Scientist: Let's begin with the starting design, an 80-residue minibinder, and how it sits on its target, a SWIM-type domain-containing protein from Lampyrinae, a group of fireflies. The stretch we have may be just one domain of it.
Target sequence: MALVRELSFALLNDAEESYKQNGKFLEEVLQSLHDVFGEVFVKSADFLETGEVVRYETPNAIRAVLKVGNKKEVYTLFDDINFCHCGTFARVLSGEGLLTCEHVLAARLARISGRMKVNRLTDLQYVEFVSDLVDYIKE
Starting design: QKKKYYKLLVIDHEKDIFYEFQLDSNGKLELIASNSPPSKELIESVKAKVKNFLKNNPDKYYKKIDLSDDIKIYIFPSMI

Folding the sequences together gives this model.
């Protein structure tokens, strides 16, 4: 289970290297992503078309938080962390065989393809953005 | 590199304080952000509790751990 997940996420690293070399997602890479992530991959691609991924970071740090969403729903994520509080990720946590949700996957694909907007935050603003995620976790 | 790490959110529900830590594969705990500075005692308690938990539960995805009645630790693994 953990090994299968690690190998599947390694495909994302391979896709990133391929994108760096070719300037696009090759069809065989897209097919591999679809084979591994299934319907979640399709939803993530659709989400990238209709929504937006914004990385918010402080000037000197590894500190970053992502806003992934559209006008009606926005999720706060940590970059490169496999967690979301969406309904699809609840199915991941319940062991329904899903590896991740469309928001986490869309965020990674946006970073790979250069579709991630980058905005700057002060340290105080960063704390406020993380507080949105904290509020969700507290329920 | 390709080493797993963890993001931690430690939430004091009584005082409405949070701390964001990152725990690397070597066991180093780094404070990333907080709305109130953590005490050294809190930092050592978080480190000990999380390391013990992960020793016994190496592949947990999302987990809530009680540090005390009012302080909860939320553990999130990296995608690596």
């Amino acid at each position: 289970m953990a090994l299968v997940r690690e190998l599947s996420f390694a495909l994302l690293n391979d896709a990133e290297e391929s994108y760096k070399q070719n300037g696009k997602f090759l069809e065989e890479v897209l097919q591999s992503l679809h084979d591994v992530f299934g319907e979640v991959f399709v939803k993530s691609a659709d989400f990238l078309e209709t929504g937006e991924v914004v990385r918010y970071e402080t000037p000197n740090a590894i500190r970053a938080v992502l806003k992934v969403g559209n006008k009606k729903e926005v999720y706060t994520l940590f970059d490169d962390i496999n967690f979301c509080h969406c309904g699809t990720f609840a199915r991941v946590l319940s062991g329904e065989g899903l590896l991740t949700c469309e928001h986490v996957l869309a965020a990674r694909l946006a970073r790979i393809s250069g579709r991630m907007k980058v905005n700057r935050l002060t340290d105080l603003q960063y704390v406020e953005f993380v507080s949105d995620l904290v509020d969700y976790i507290k329920e | 590199q390709k080493k797993k790490y963890y993001k931690l959110l430690v939430i004091d529900h009584e005082k409405d304080i949070f701390y964001e830590f990152q725990l690397d594969s070597n066991g180093k705990l780094e404070l990333i952000a907080s709305n109130s500075p953590p005490s050294k005692e809190l930092i050592e308690s978080v480190k000990a509790k999380v390391k013990n938990f992960l020793k016994n539960n190496p592949d947990k995805y999302y987990k809530k751990i009680d540090l005390s009645d009012d302080i909860k630790i939320y553990i999130f693994p990296s995608m690596i």

Colleague: Every structure and every binding effect here is computed; none of it has been measured. In the model, the binder covers a largely greasy surface. Its first two strands carry Leu9, Ile11 and Phe18, which lie against the target's Phe78, Val127, Val130 and Val134. Glu20, on strand 2, hydrogen-bonds to the target's Tyr126, and Asp16 forms a salt bridge with its Lys138. On the last strand, Phe76 meets Ile81, Phe83 and Ile137. The binder's Tyr61 loop reaches Arg5, Val92 and Leu93, while Met79, near the end of the chain, sits among Phe9, Ile81 and Val104. This design is the first template.

Scientist: Take strand 1 first. What does L9H do?

Colleague: It is predicted to be severely damaging, so the template stays as it is. Leu9 packs against the target's Phe78 and Val134; His9 keeps Phe78 but loses Val134. The salt bridge from Asp16 to Lys138 also disappears from the model. A likely reason is that a polar ring suits this greasy spot less well than leucine.

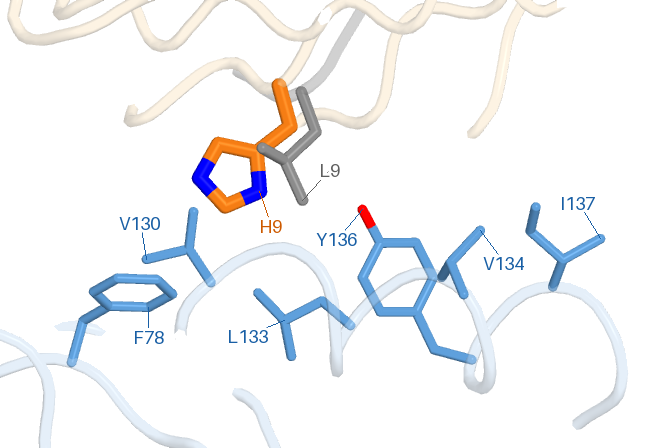
Close-up of L9H, with the old side chain in gray, the new one in orange and target residues, including Phe78 and Val134, in blue. These views use one predicted model apiece and draw its polar contacts as dashes; the discussion ignores those that don't recur across predictions.

Scientist: Next is a triple, I11Q + Y61Q + F76E. It touches strand 1, the Tyr61 loop and the last strand.

Colleague: The modelled interface deteriorates sharply, and none of the three is kept. The template's side chains here meet Val134 and Lys138 (Ile11), Arg5, Val92 and Leu93 among others (Tyr61), and Ile81, Phe83 and Ile137 (Phe76). The model can't place the variant reliably, so it offers no new contacts to compare. Swapping three largely nonpolar side chains for polar or charged ones probably costs too much greasy contact, but the share of each is unknown.

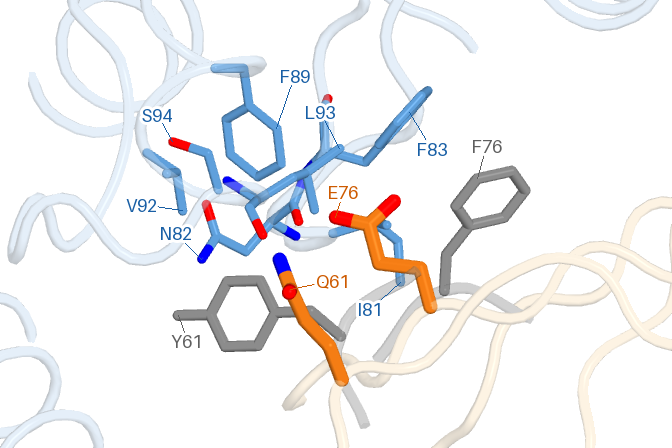
Close-up of Y61Q and F76E, with the variant laid onto the earlier design's pose, near the target's Ile81, Phe83, Val92 and Leu93.

Scientist: Now a single substitution on the last strand, Y74H.

Colleague: This one is more likely to bind, by the model, and it becomes the new template. Tyr74 rests on the target's Ile137, and His74 does the same. The only other listed change is that Tyr61 no longer packs on Asn82. Neither observation explains the gain. What it does show is that this position can do without tyrosine's larger ring.

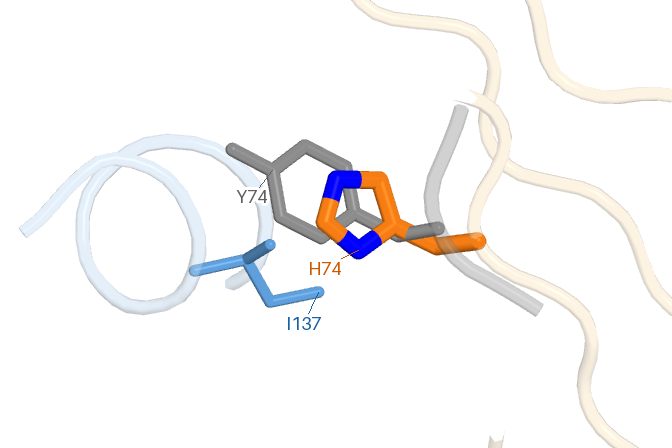
Close-up of Y74H beside the target's Ile137.

Scientist: With His74 in place, what about K60D, in the loop next to Tyr61?

Colleague: Predicted affinity stays about level, so Lys60 remains. Lysine only grazes the target's Arg5. Aspartate comes close to Glu6, a residue of the same charge, which could offset any benefit of having an acid near Arg5.

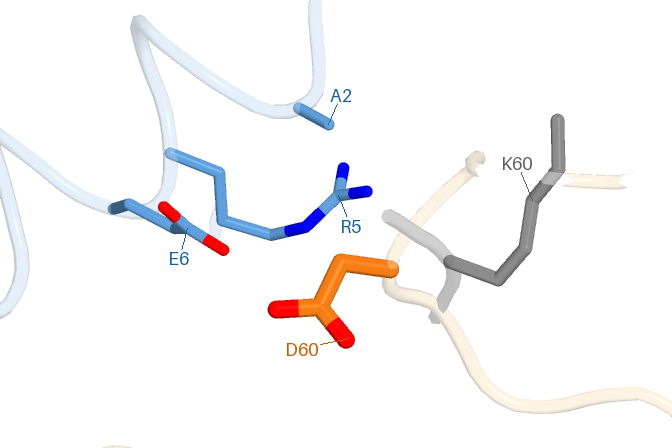
Close-up of K60D near the target's Ala2, Arg5 and Glu6.

Scientist: And M79A, which trims a long side chain near the end of the chain?

Colleague: It is predicted to be tolerated, with no clear change, and the template keeps Met79. The methionine touches Phe9, Asp80, Ile81, Asn82 and Val104; alanine retains only Phe9. The backbone-to-backbone hydrogen bond with Asp80 survives, which may be part of why so much lost contact costs so little.

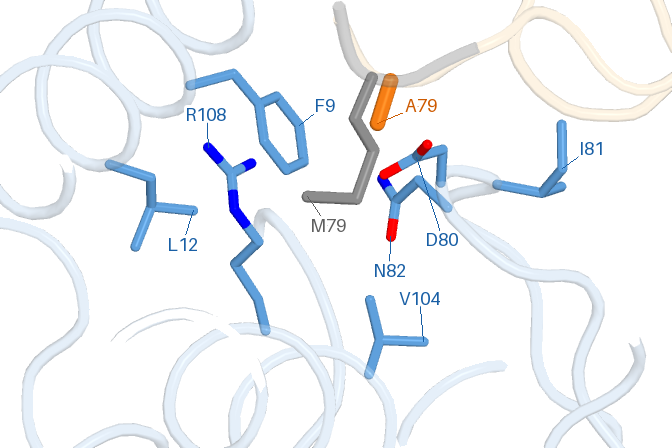
Close-up of M79A among the target's Phe9, Asp80, Ile81, Asn82 and Val104.

Scientist: F76R puts a positive charge on the last strand, where Phe76 sits.

Colleague: Here too the prediction barely moves, and Phe76 stays. Arg76 gives up Ile81 but still packs on Phe83, and it gains a hydrogen bond to His85. Arginine's long chain can cover a greasy neighbour while its charged end finds a polar partner, which may balance the loss.

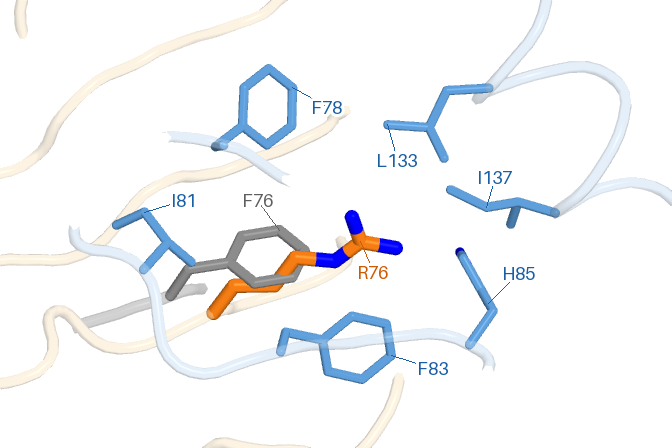
Close-up of F76R with the target's Ile81, Phe83 and His85 among the residues drawn.

Scientist: Then a second triple, F18Y + E20R + F76W, with two changes on strand 2 and one on the last strand.

Colleague: It is far less likely to bind, by the model, and the template is unchanged. Phe18 sits against Val127, Val130 and Val134, Glu20 holds Tyr126 and Phe78, and Phe76 covers Ile81 and Phe83. The variant has no dependable pose, so its contacts can't be read. E20R reverses a charge at a residue that hydrogen-bonds to the target, a plausible source of trouble, but the three changes can't be separated.

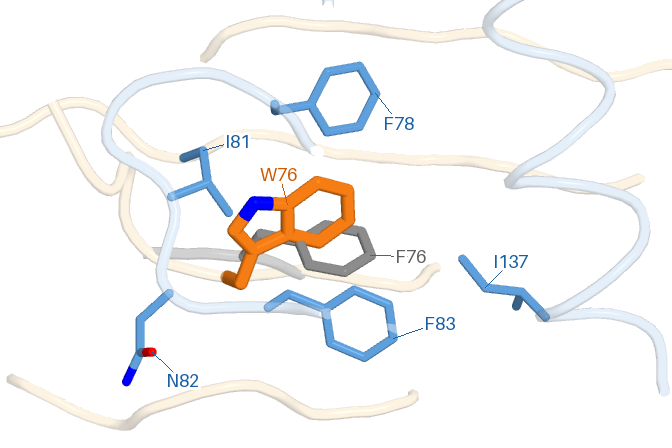
Close-up of F76W, with the variant laid onto the earlier design's pose, near the target's Ile81, Phe83 and Ile137.

Scientist: What about F18W + K60D + Y61F? That brings K60D back, alongside a larger ring on strand 2 and a tyrosine stripped of its hydroxyl.

Colleague: The modelled interface improves, and all three substitutions enter the template beside His74. Trp18 keeps the three valines that Phe18 touched and adds a hydrogen bond to Ser131. Asp60 now makes a hydrogen bond to Arg5 through its backbone. Phe61 holds Arg5 and Val92 and picks up Leu93. K60D alone made no real difference, so the gain probably rests on the other two or on the combination; these predictions don't say which.

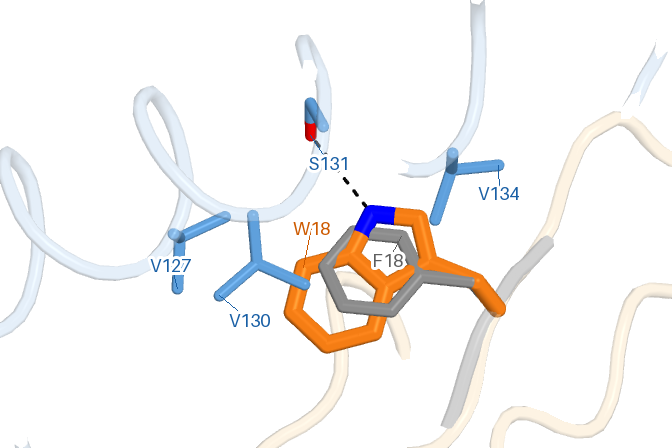
Close-up of F18W with the target's Val127, Val130, Ser131 and Val134.

Scientist: On this new template, E20M swaps strand 2's acid for a greasy side chain of similar length.

Colleague: That gives a predicted loss, a plain one, and Glu20 stays. Glutamate packs on Phe78 and Tyr126 and hydrogen-bonds to Tyr126. Methionine retains Phe78 only. Asp60 gains a salt bridge with Arg5, yet the result is still worse. Methionine can't replace a side-chain hydrogen bond, which probably matters here.

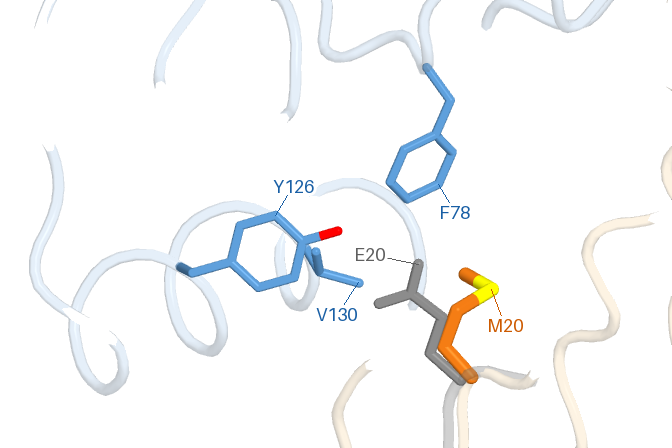
Close-up of E20M near the target's Phe78, Tyr126 and Val130.

Scientist: Back to strand 1, with L9R.

Colleague: Predicted affinity falls steeply, and Leu9 is retained. As with histidine, Arg9 still touches Phe78 but loses Val134. Glu20 also stops packing on Tyr126. A charged side chain probably pays a price for sitting among greasy residues, and no new partner for it appears in the model.

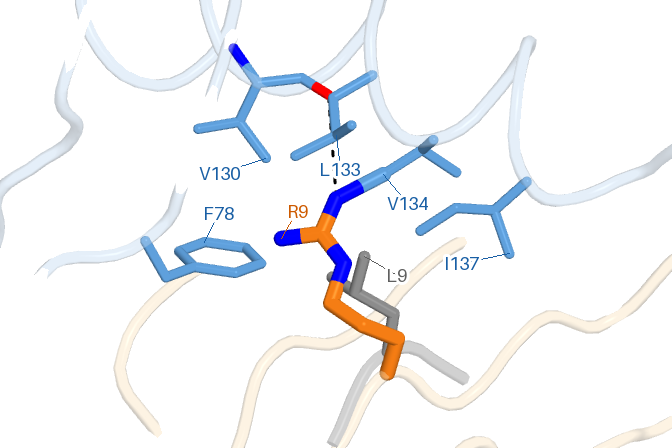
Close-up of L9R with the target's Phe78, Leu133, Val134 and Ile137 among the residues drawn.

Scientist: S34G, on strand 3, removes a small side chain.

Colleague: There is no meaningful change by the model, so Ser34 stays. Serine hardly reaches Val127, and glycine is no different. Elsewhere, Trp18 loses its hydrogen bond to Ser131 while Asp60 gains a salt bridge with Arg5. With so little contact at position 34, a neutral result is unsurprising.

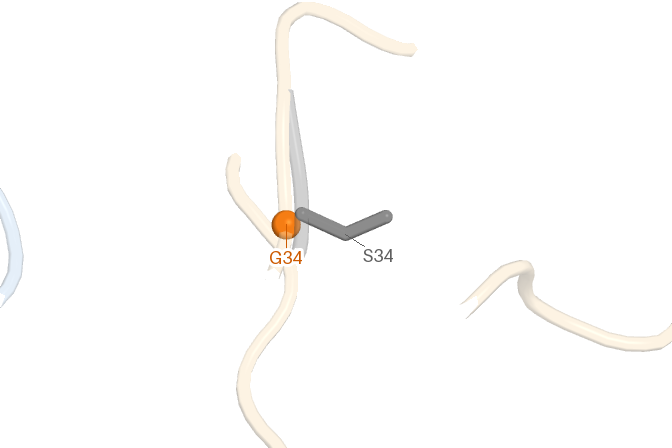
Close-up of S34G, where no target residue is near enough to be drawn.

Scientist: Another triple: I11Y + E20Q + K64P, on strands 1, 2 and 4.

Colleague: It is less likely to bind, by the model, and nothing is carried forward. Tyr11 keeps Val134 and Lys138 but drops Ile137. Gln20 preserves every contact Glu20 had. Residue 64 has no steady contact with the target before or after. The clearest loss is elsewhere: Phe61 comes away from Arg5, Val92 and Leu93. Proline can disturb a strand, so K64P is a suspect, though unproven.

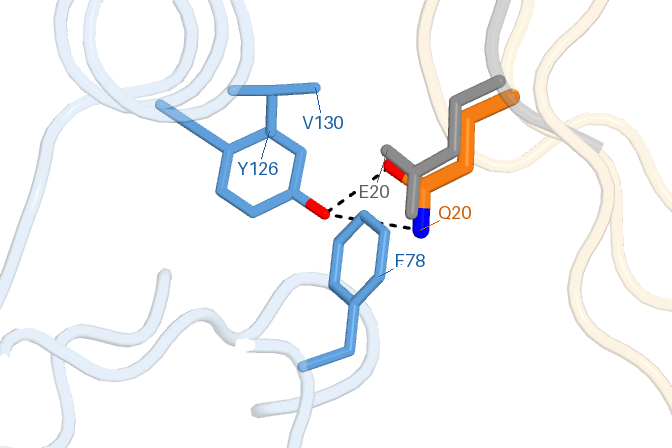
Close-up of E20Q in this triple, near the target's Phe78, Tyr126 and Val130.

Scientist: H13Y + W18F + E20V returns position 18 to phenylalanine and changes two other residues.

Colleague: The modelled interface deteriorates, and the template holds. Tyr13 packs on Lys138 just as His13 does. Phe18 loses Val130 and the hydrogen bond to Ser131, while Val20 loses Tyr126 altogether. Valine, like methionine, can't supply the side-chain hydrogen bond. Both strand 2 changes may contribute, in unknown proportion.

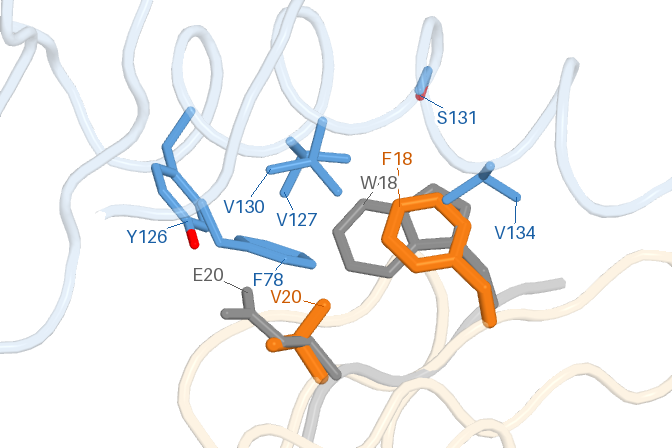
Close-up of W18F and E20V with the target's Phe78, Tyr126, Val130 and Ser131 among the residues drawn.

Scientist: What about I32F + D59E + S78A, which are all nearer the rim?

Colleague: Together they are predicted to be neutral, and none is adopted. Phe32 keeps the backbone hydrogen bond to Arg63 and adds packing on it. Glu59 packs on Ala2, which Asp59 only brushes. Ala78 makes the same faint contacts with Asp80 and Ile81 as serine. The added contact brings no predicted gain, and the contacts don't show why.

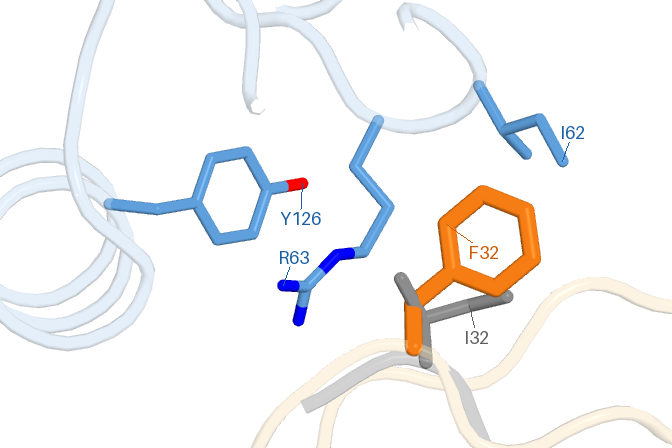
Close-up of I32F near the target's Ile62, Arg63 and Tyr126.

Scientist: Now E20Q by itself.

Colleague: The prediction hardly shifts, and the template keeps Glu20. Gln20 still packs on Phe78 and hydrogen-bonds to Tyr126, though it no longer packs on that ring. Glutamine is close to glutamate in size and also polar, so the negative charge itself seems dispensable here.

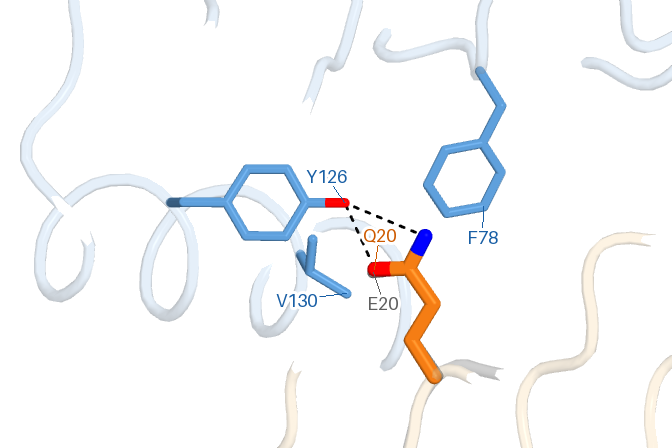
Close-up of E20Q as a single substitution, near the target's Phe78, Tyr126 and Val130.

Scientist: K2R + I11Q + E20Y combines a change near the start of the chain with one on each of the first two strands.

Colleague: It is predicted to be heavily damaging, and the template stands. Arg2 makes only slight contact, as Lys2 did. Gln11 now just grazes Val134, Ile137 and Lys138, where isoleucine packs firmly. Tyr20 keeps Phe78 but loses the hydrogen bond to Tyr126. Polar glutamine among greasy neighbours is a reasonable explanation, with the loss at position 20 perhaps adding to it.

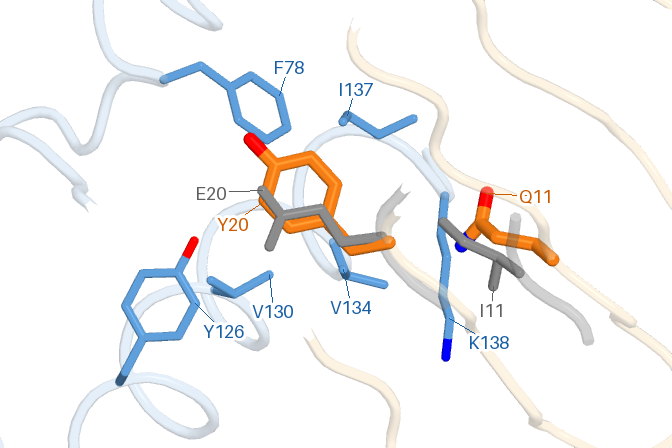
Close-up of E20Y and I11Q with the target's Phe78, Tyr126, Val134, Ile137 and Lys138 among the residues drawn.

Scientist: D59Y, in the loop before Asp60?

Colleague: Predicted affinity is essentially unchanged, so Asp59 remains. Aspartate only brushes Ala2 and Arg5, and tyrosine finds no steady partner. A residue that contributes so little contact probably has little to lose.

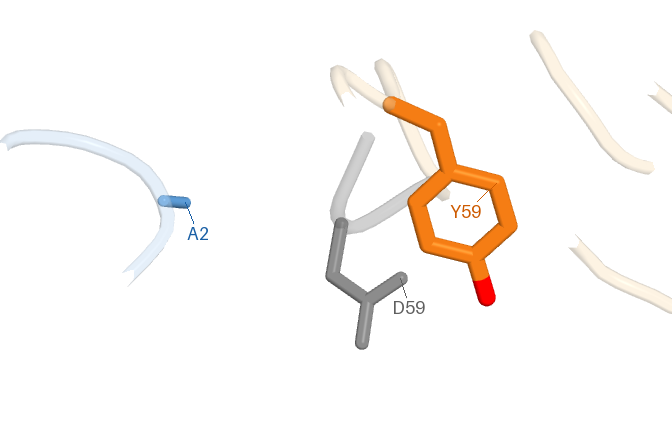
Close-up of D59Y near the target's Ala2.

Scientist: And I11Y without its earlier companions?

Colleague: It is tolerated, by the model, with no real gain or loss, and Ile11 stays. Tyr11 holds Val134 and Lys138 and gives up Ile137, though Leu9 now packs on Ile137. The aromatic ring probably supplies enough greasy surface. Since I11Y and E20Q are each neutral alone, the earlier triple's loss must come from K64P or from the combination.

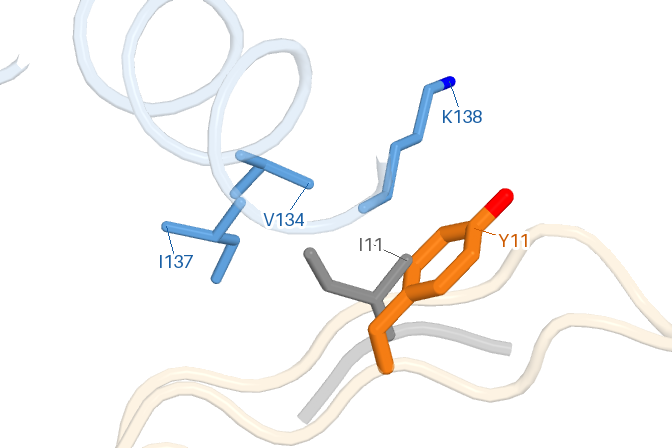
Close-up of I11Y with the target's Val134, Ile137 and Lys138.

Scientist: One more triple, Y5K + W18G + F61W.

Colleague: The modelled interface is much worse, and the template is kept. Lys5 loses Ile81. Gly18 loses all three valines and Ser131, leaving only a backbone hydrogen bond to Arg63. Trp61 keeps Arg5, Val92 and Leu93. The binder also shifts on the target, and Ile11 and His13 let go of Lys138. Removing the large ring at 18 is a likely cause, but the triple doesn't isolate it.

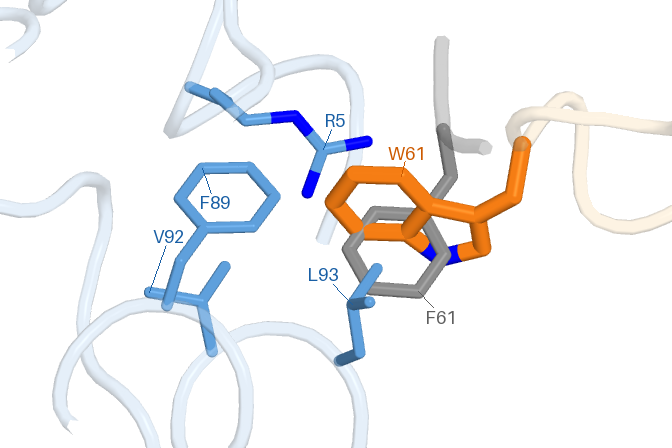
Close-up of F61W with the target's Arg5, Phe89, Val92 and Leu93.

Scientist: So which design finishes as the best?

Colleague: The template carrying F18W + K60D + Y61F + Y74H, which is predicted to bind better than the starting design.
Final design: QKKKYYKLLVIDHEKDIWYEFQLDSNGKLELIASNSPPSKELIESVKAKVKNFLKNNPDDFYKKIDLSDDIKIHIFPSMI

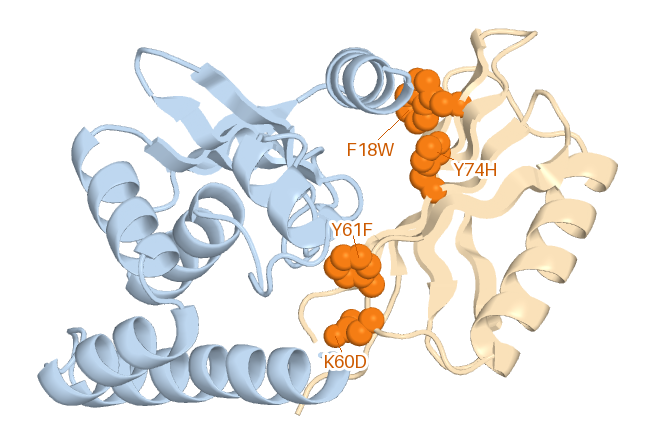
The whole final complex, with the target in pale blue, the binder in pale orange and the side chains that differ from the start as orange spheres.

Scientist: What, then, does this target want from a binder?

Colleague: The predictions favor a greasy core with a few well-placed polar contacts. Position 9 needs leucine or something similarly nonpolar against Phe78 and Val134; both polar replacements tried there are heavily penalized. Position 11 accepts isoleucine or tyrosine beside Val134 and Lys138, while glutamine appears only in triples that fare badly. Position 18 favors a large aromatic against the valines, with tryptophan in the best design, though it was never tested alone.

At position 20, keep a side chain that can hydrogen-bond to Tyr126: glutamate and glutamine both serve, and methionine doesn't. Position 61 seems to suit phenylalanine against Arg5, Val92 and Leu93, again judged only from combinations. Histidine is favored at 74, for reasons the contacts don't reveal. Position 76 tolerates arginine as well as phenylalanine, so a positive charge is acceptable there; glutamate and tryptophan appear only in failing triples.

Positions 34, 59 and 60 have little effect when changed alone, and 79 can be trimmed to alanine, so they offer freedom for other design needs. Above all, avoid putting polar or charged groups at position 9, giving up the hydrogen bond at 20, or changing several core positions at once, which makes a loss hard to trace.